# Mutating an antibody Fv against a bacterial 2Fe-2S protein

The starting design was an antibody Fv that sat mainly against the loops of a bacterial 2Fe-2S iron-sulfur cluster binding domain-containing protein. No binder was made or tested; all structures and binding effects were predicted.

Target: MPHLIHVDEKLKPFVYEEADELNVLDCLEKRGLEMHSHCRAGICGTCRVKLLRGVVKYPAGPPLAYVREGEILPCCCEPVTDIEIKTY

Starting design: VH: EVQLQESGAELMKPGASVKISCKATGYTITYYPIEWIKQRPGHSLEWIGEIIPRIGLTYYNEKVKGKVTFTADASSNTAYMQLSSLTSEDSAVYYCARDTNYFDYWGQGTTLTVSS VL: DIELTQSPATLSVTPGDSVSLSCRASQSVGNNLHWYQQKSHESPRLLIKYASTLESGIPSRFSGSGSGTDFTLSINSVETEDFGVYFCQQLSGEPYTFGGGTKLDIK

Predicted starting complex, target first:
Amino acid sequence: MPHLIHVDEKLKPFVYEEADELNVLDCLEKRGLEMHSHCRAGICGTCRVKLLRGVVKYPAGPPLAYVREGEILPCCCEPVTDIEIKTY
Amino acid sequence: EVQLQESGAELMKPGASVKISCKATGYTITYYPIEWIKQRPGHSLEWIGEIIPRIGLTYYNEKVKGKVTFTADASSNTAYMQLSSLTSEDSAVYYCARDTNYFDYWGQGTTLTVSS
Amino acid sequence: DIELTQSPATLSVTPGDSVSLSCRASQSVGNNLHWYQQKSHESPRLLIKYASTLESGIPSRFSGSGSGTDFTLSINSVETEDFGVYFCQQLSGEPYTFGGGTKLDIK
Repeated sequence: MPHLIHVDEKLKPFVYEEADELNVLDCLEKRGLEMHSHCRAGICGTCRVKLLRGVVKYPAGPPLAYVREGEILPCCCEPVTDIEIKTY
Repeated sequence: EVQLQESGAELMKPGASVKISCKATGYTITYYPIEWIKQRPGHSLEWIGEIIPRIGLTYYNEKVKGKVTFTADASSNTAYMQLSSLTSEDSAVYYCARDTNYFDYWGQGTTLTVSS
Repeated sequence: DIELTQSPATLSVTPGDSVSLSCRASQSVGNNLHWYQQKSHESPRLLIKYASTLESGIPSRFSGSGSGTDFTLSINSVETEDFGVYFCQQLSGEPYTFGGGTKLDIK
């Protein structure tokens, strides 16, 4: 079952399709959401957002950038459950 | 094999209501949104809106505000679109489509004719 | 609303010709632009997703290019089964919108 991504009030909920998606950041940008990004590899942390609920994974391993509790890096993660995020 | 089977053609009088069904086979409808699309003869495709069956949320094009209602029944794997207060402008073919972030499977279309 | 303008409205070709169909958006849609084929008396069929990715089962003579506002669907060596109407669609912003279509006719 594909996971739903909720983006506070900025986008209506949508599904993350693993076969077509690179990462959460890719999904958000495809829907016209203006995101902060630089390295796109989990090194700089510019893409960070709040994870309000749910769980993500980092397929290439833990990011090098500092990530606070309750934050994720959309540029290098995928959902493991339905998730809700809040952009800064 | 994924298929979306719509209900049959409808001939309706102005002012009536109609409910078009879209039965999914080959997948579970709570996995993806169902989109509804209108096509008048000789015209392009017009997005009506969507339902996200897993959470029961609906989104409508402002052009159809108050005319259209979407529902879904997970037990029958079927989505529905109800059109109310029919006019001749509602005469069209209506499609349902599965939204996997693009419309990958479409129903065969339901022809609605509204005539006095 | 994001308007999609397709050109030409009609294109008459002989089987074996190569053609390009244009779709232009009134504002950027990134790559969230998809192409569909509709044959007479049929429902639309997905050809190209995300501007350039060929849908599974679609012949490789179809290709797509572009991003932002200008997009092209190309058919290399048109075959008789390719005649019909081609629509572009954006999913970047609500309401979702389709282009007016390009009709590909046999000459």

Binder residues are marked HC (heavy chain) or LC (light chain) and numbered sequentially along each chain; unmarked residues are the target's. HC Y31, HC Y32 and HC R54 gathered around the target's N-terminus, while HC E50, LC E94 and LC Y96 converged on K12. HC N101 hydrogen-bonded to the V15 backbone, E21 and R31, and HC Y102 and LC K49 engaged D20. Each mutant was built on, and compared with, the best design so far, termed the working design.

## HC Y31W/T100N and LC N32L

HC Y31 lay against M1 and P2, HC T100 grazed E17 and D20, and LC N32 hydrogen-bonded to the K30 backbone. With these mutations, the Fv was predicted to bind more strongly, and it became the working design.

The tryptophan kept both contacts, HC N100 hydrogen-bonded to E17, and the leucine spanned K30 and R31, although HC N101 lost its bond to E21. Asparagine's longer reach and leucine's fit against the aliphatic stems of two basic residues may both have helped.

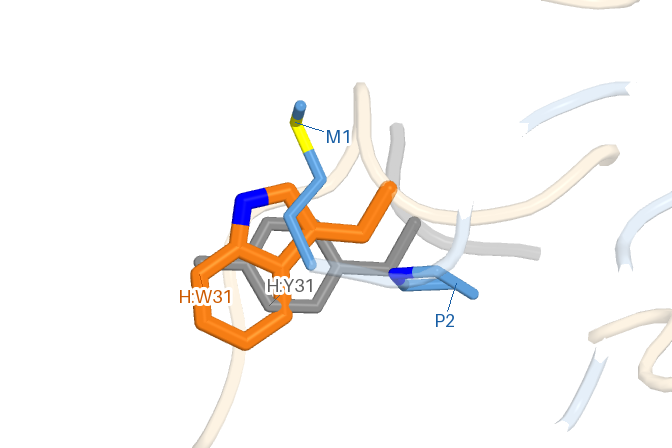
HC Y31W beside M1 and P2, with the old side chain gray, the new orange and target residues blue. These views use one predicted model apiece and draw its polar contacts as dashes; a bond that most other predictions lack is treated as absent in the text.

## HC Y59R/N101T and LC L32I

HC Y59 touched K12, HC N101 bonded to V15 and R31, and LC L32 covered K30 and R31. The mutant was a predicted regression. Threonine held R31 but missed the V15 backbone, isoleucine left K30, and arginine only skirted K12 and P13. These losses probably outweighed a new salt bridge from HC E35 to K12.

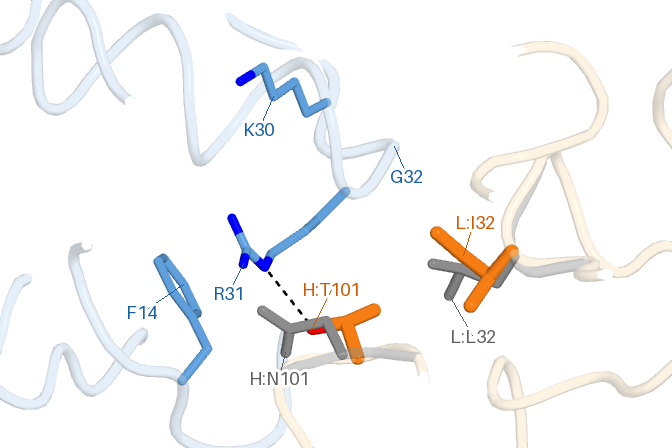
HC N101T and LC L32I near F14, K30, R31 and G32, with the old binder overlaid on the new pose.

## HC W31D and LC L32N/L91S

HC W31 covered M1 and P2, LC L32 met K30 and R31, and LC L91 had no stable contact. Against the working design, modelled binding was worse. Aspartate still touched M1 and P2, asparagine exchanged packing for a K30 backbone bond, and serine stayed unengaged. Reduced nonpolar contact was a plausible cause.

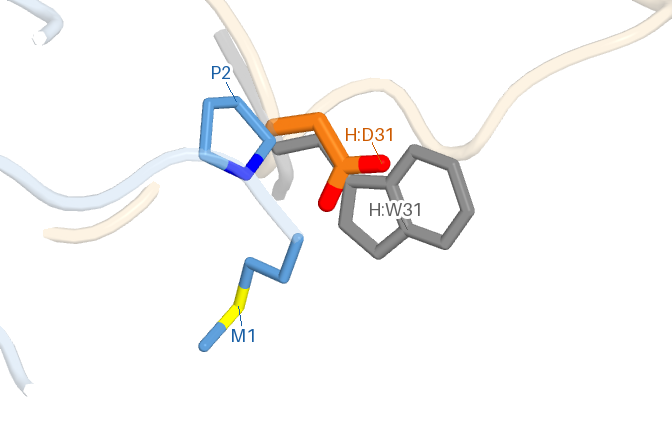
HC W31D beside M1 and P2.

## HC Y59F and LC L32P/Y96M

HC Y59 rested on K12, LC Y96 hydrogen-bonded to it, and LC L32 spanned K30 and R31. Predicted affinity held about steady, and the working design was retained. Phenylalanine touched K12 and P13, proline kept R31, and LC N31 took up K30. Methionine made no lasting contact and LC E94 lost its salt bridge, suggesting that the light chain's bonds to K12 were expendable here.

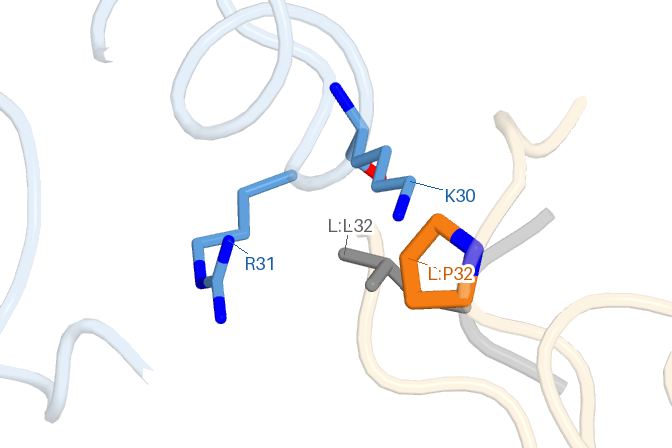
LC L32P beside K30 and R31.

## HC Y59D and LC N31Y/L32F

HC Y59 contacted K12, LC N31 brushed K30, and LC L32 lay across K30 and R31. So mutated, the Fv was expected to bind less strongly. Aspartate formed a salt bridge with K12, tyrosine remained peripheral, and phenylalanine reached only R31. The added charge pair may not have repaid the cost of desolvating it.

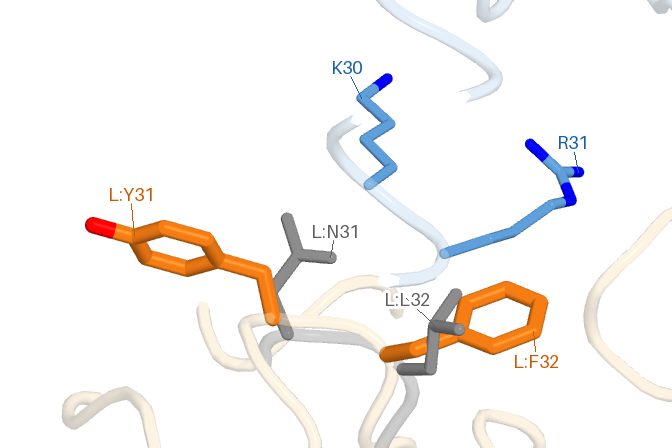
LC N31Y/L32F beside K30 and R31.

## HC W31D/N100T and LC N31S

HC W31 covered M1 and P2, HC N100 bonded to E17, and LC N31 grazed K30. The prediction was a step back from the working design. Aspartate kept only P2, threonine lost the E17 bond, and serine changed little. Weaker holds on M1 and E17 likely outweighed new packing elsewhere on V15 and K12.

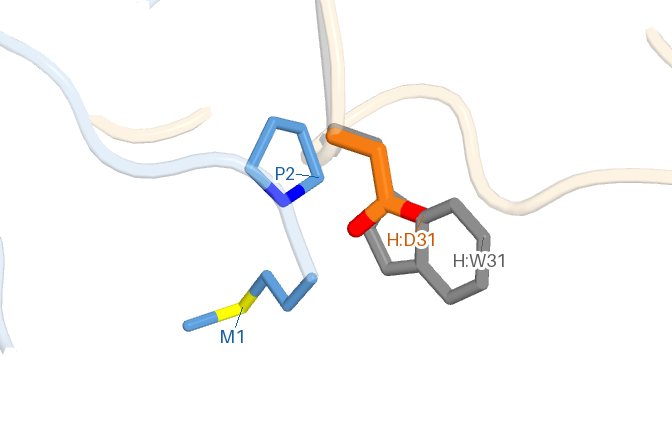
HC W31D near M1 and P2.

## HC I52F/Y59I and LC L32I

HC I52 touched P13, HC Y59 touched K12, and LC L32 met K30 and R31. Computed binding was worse than the working design's. LC I32 kept both partners, but HC I59 scarcely reached K12 and phenylalanine shifted to L4. Hydrogen bonds to V15 and E17 disappeared, perhaps because the bulkier ring displaced neighboring loops.

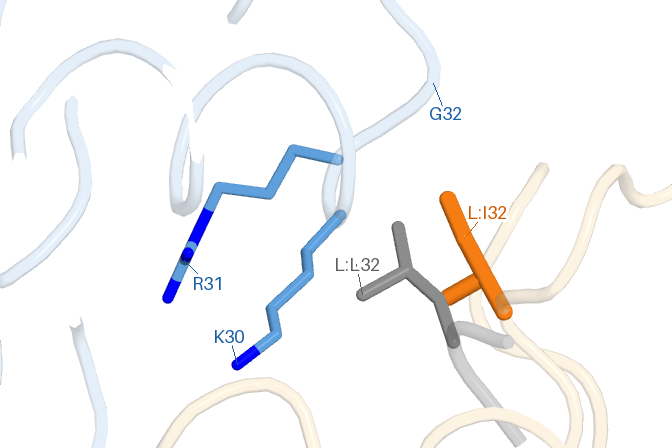
LC L32I beside K30, R31 and G32.

## HC R54G and LC E94G/Y96F

HC R54 lay on M1 and L4, bonded to the P2 backbone and paired with D82; LC E94 and LC Y96 held K12. Predicted affinity fell sharply, and no reliable pose emerged. Because both light-chain bonds to K12 had been lost earlier without net harm, removal of the arginine was the likeliest cause.

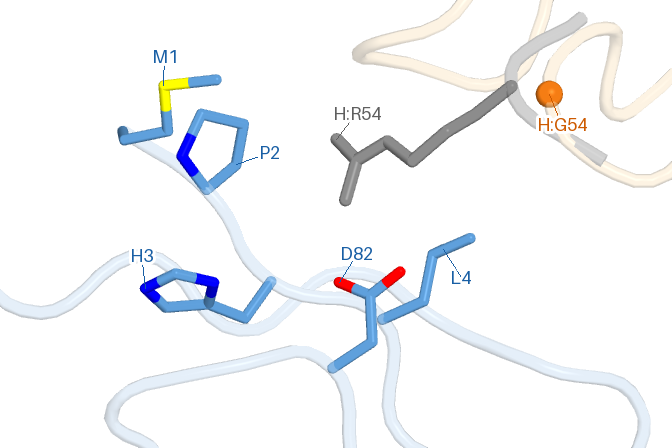
HC R54G with M1, P2, H3, L4 and D82.

## HC W31D/I34M/N101G

HC W31 covered M1 and P2, HC I34 had no stable contact, and HC N101 linked V15 and R31. With these changes, the Fv was predicted to bind far less strongly. Its placement was uncertain, but glycine cannot supply asparagine's side-chain hydrogen bonds and may have loosened the loop.

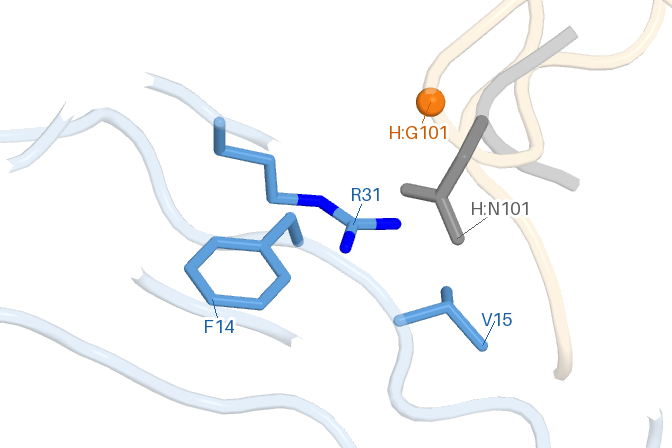
HC N101G with F14, V15 and R31.

## HC Y32P and LC Y50N/Y96F

HC Y32 rested on P2 and V15, LC Y50 rested on K30, and LC Y96 bonded to K12. This mutant was a large predicted regression. Without a dependable pose, the cause could only be inferred: two packing rings were gone, and proline may have distorted the first heavy-chain loop.

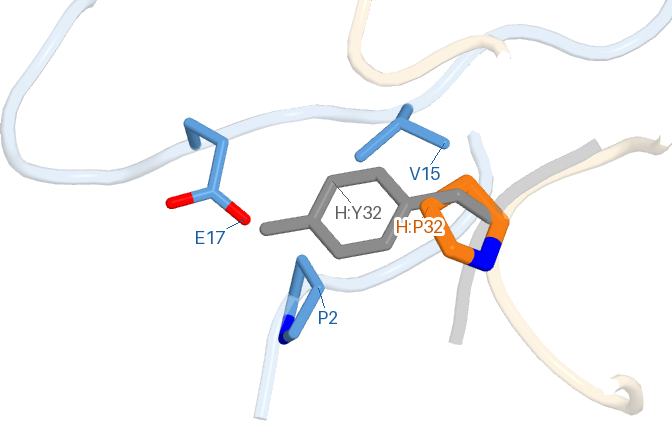
HC Y32P with P2, V15 and E17.

## HC Y59N and LC L32S/Y50K

HC Y59 touched K12, both light-chain residues touched K30, and LC L32 also met R31. Relative to the working design, modelled binding was far worse. Asparagine and serine made little or no contact. The new lysine paired with E17 and D20 but sat near the like-charged K30, and LC K49 lost D20. Repulsion and lost packing probably outweighed the new salt bridges.

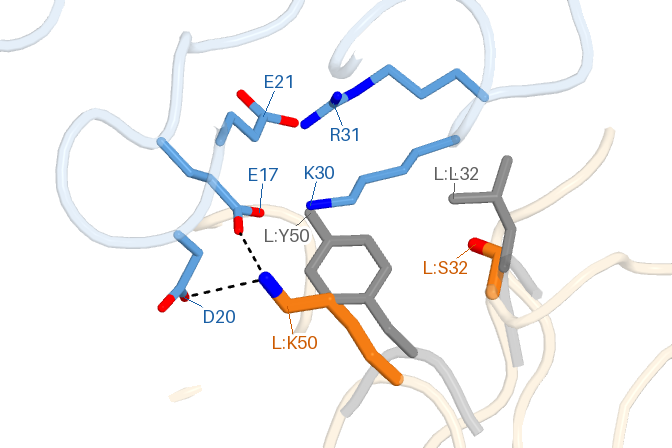
LC L32S/Y50K among E17, D20, E21, K30 and R31.

## HC E50V/Y59E/D99Y

HC E50 formed a salt bridge with K12, HC Y59 flanked that lysine, and HC D99 brushed V15. Computed affinity dropped steeply. Tyrosine settled on F14 and V15, but valine and the new glutamate hardly reached K12, and HC I55 lost L4 and P13. The relocated acid apparently could not replace the original.

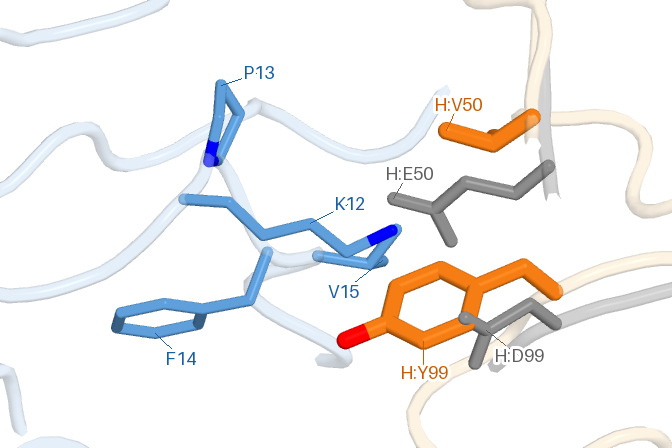
HC E50V/D99Y beside K12, P13, F14 and V15.

## HC Y32L/R54K/I55F

HC Y32 touched P2 and V15; HC R54 engaged M1, P2, L4 and D82; HC I55 covered L4 and P13. Once mutated, the Fv was expected to bind much less strongly. Leucine kept both contacts, while phenylalanine traded P13 for D82. Lysine preserved only the D82 salt bridge, suggesting that charge alone could not replace arginine's packing and backbone bond.

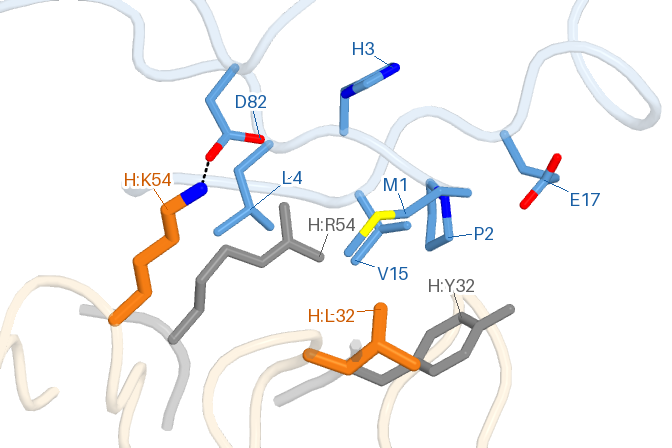
HC Y32L/R54K among M1, P2, H3, L4, V15, E17 and D82.

## LC N31T/L91N/E94L

LC N31 grazed K30, LC L91 had no stable contact, and LC E94 formed a salt bridge with K12. Predicted affinity rose, and this mutant became the working design. Threonine still only grazed K30, asparagine remained unengaged, and leucine scarcely reached K12. The contacts did not explain the gain, though the salt bridge was evidently dispensable.

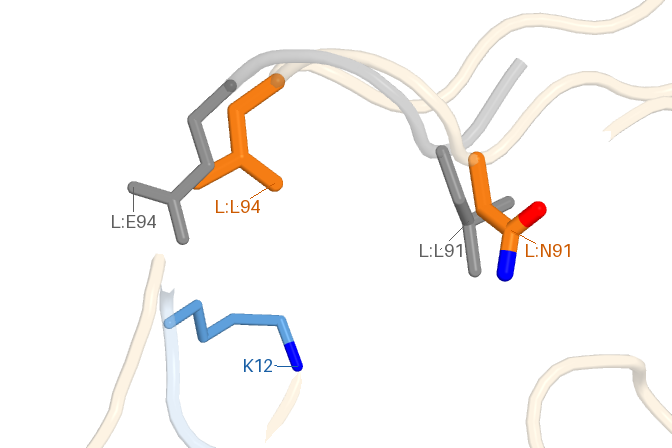
LC L91N/E94L near K12.

## HC I52L/Y59N and LC Y96Q

HC I52 lay on P13, while HC Y59 and LC Y96 flanked K12. The prediction was a marked regression from the new working design. Leucine moved to L4, asparagine lost contact, glutamine only brushed K12, and HC E50 no longer packed against it. Removing both rings may have left the lysine poorly enclosed.

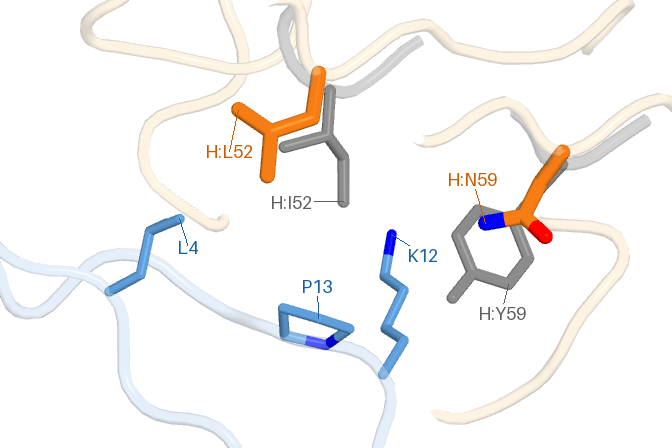
HC I52L/Y59N near L4, K12 and P13.

## HC E50Q/R54N/N101Y

HC E50 paired with K12, HC R54 held the N-terminus and D82, and HC N101 bonded to V15 and R31. Against the working design, predicted binding was far worse. No trustworthy pose was found, plausibly because three polar anchors had been altered at once.

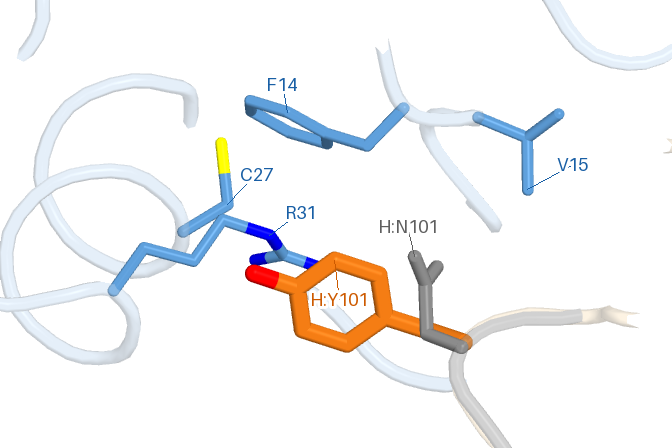
HC N101Y, overlaid on the earlier design's pose, with F14, V15, C27 and R31.

## HC Y32F/Y59M/N101V

HC Y32 touched P2 and V15, HC Y59 touched K12, and HC N101 bridged V15 and R31. Expected affinity fell greatly, and the pose was unresolved. Valine's inability to form side-chain hydrogen bonds offered one explanation, although its effect was not isolated.

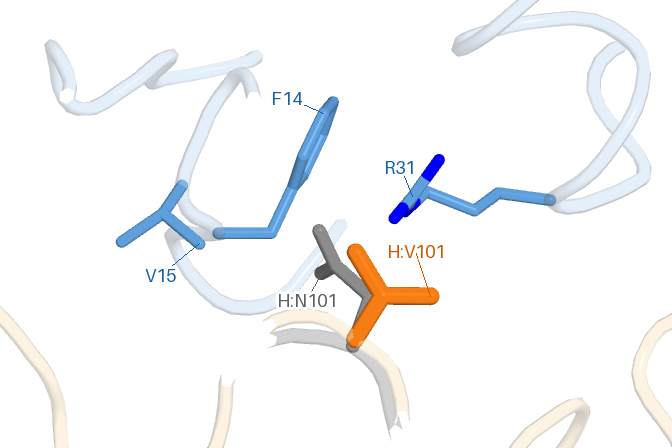
HC N101V, overlaid on the earlier design's pose, with F14, V15 and R31.

## HC N100R and LC L32R/Y50I

HC N100 bonded to E17, LC L32 covered K30 and R31, and LC Y50 touched D20 and K30. With these mutations, the Fv was predicted to bind less strongly. HC R100 gained a salt bridge to E17, but LC R32 pressed against the like-charged R31, isoleucine kept only D20, and LC K49 lost its salt bridge. The light-chain penalties probably dominated.

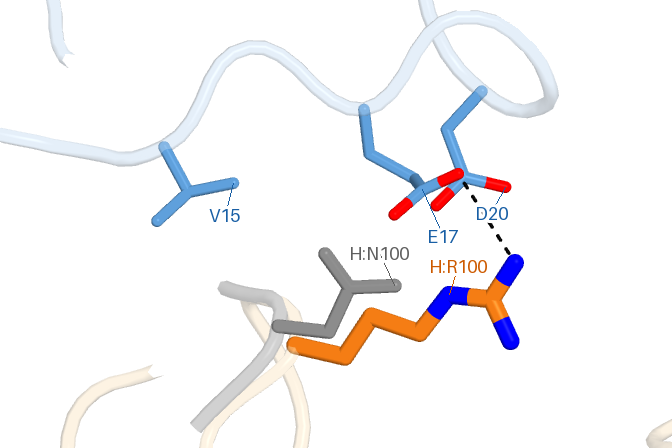
HC N100R beside V15, E17 and D20.

## HC Y31W/T100N and LC N31T/N32L/L91N/E94L combined

The best design carried these six mutations. It was predicted to bind far better than the starting design, with moderate confidence in the modelled interface.

Final design: VH: EVQLQESGAELMKPGASVKISCKATGYTITWYPIEWIKQRPGHSLEWIGEIIPRIGLTYYNEKVKGKVTFTADASSNTAYMQLSSLTSEDSAVYYCARDNNYFDYWGQGTTLTVSS VL: DIELTQSPATLSVTPGDSVSLSCRASQSVGTLLHWYQQKSHESPRLLIKYASTLESGIPSRFSGSGSGTDFTLSINSVETEDFGVYFCQQNSGLPYTFGGGTKLDIK

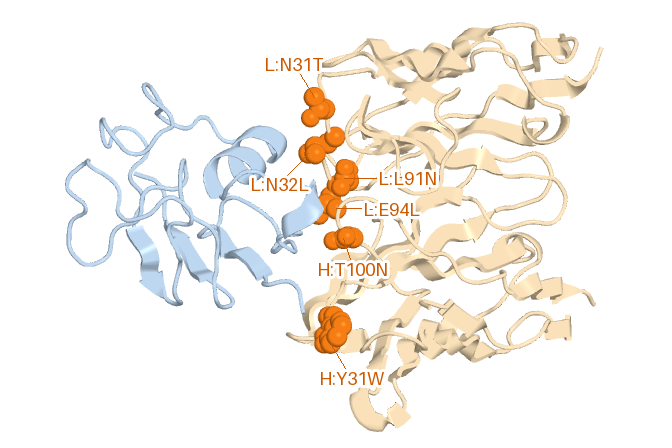
The final complex, with the target pale blue, the binder pale orange and mutated side chains as orange spheres.

Because mutations came in groups, preferences at single positions remained inferences. The predictions favored three polar anchors: HC R54 for the N-terminus and D82, HC E50 for K12, and HC N101 for the V15 backbone and R31. HC N100 added a hydrogen bond to E17, while HC Y102 and LC K49 held D20.

Around these, they favored aromatic or aliphatic packing: HC W31 and HC Y32 over M1, P2 and V15; HC I52 and HC I55 at the L4 and P13 patch; a ring at HC position 59 beside K12; and LC L32 and LC Y50 along K30 and R31. The light chain's polar bonds to K12 appeared less important. The predictions disfavored mutants that replaced an anchor, put aspartate at HC position 31, brought positive charge near K30 or R31, or gave up packing for a new salt bridge.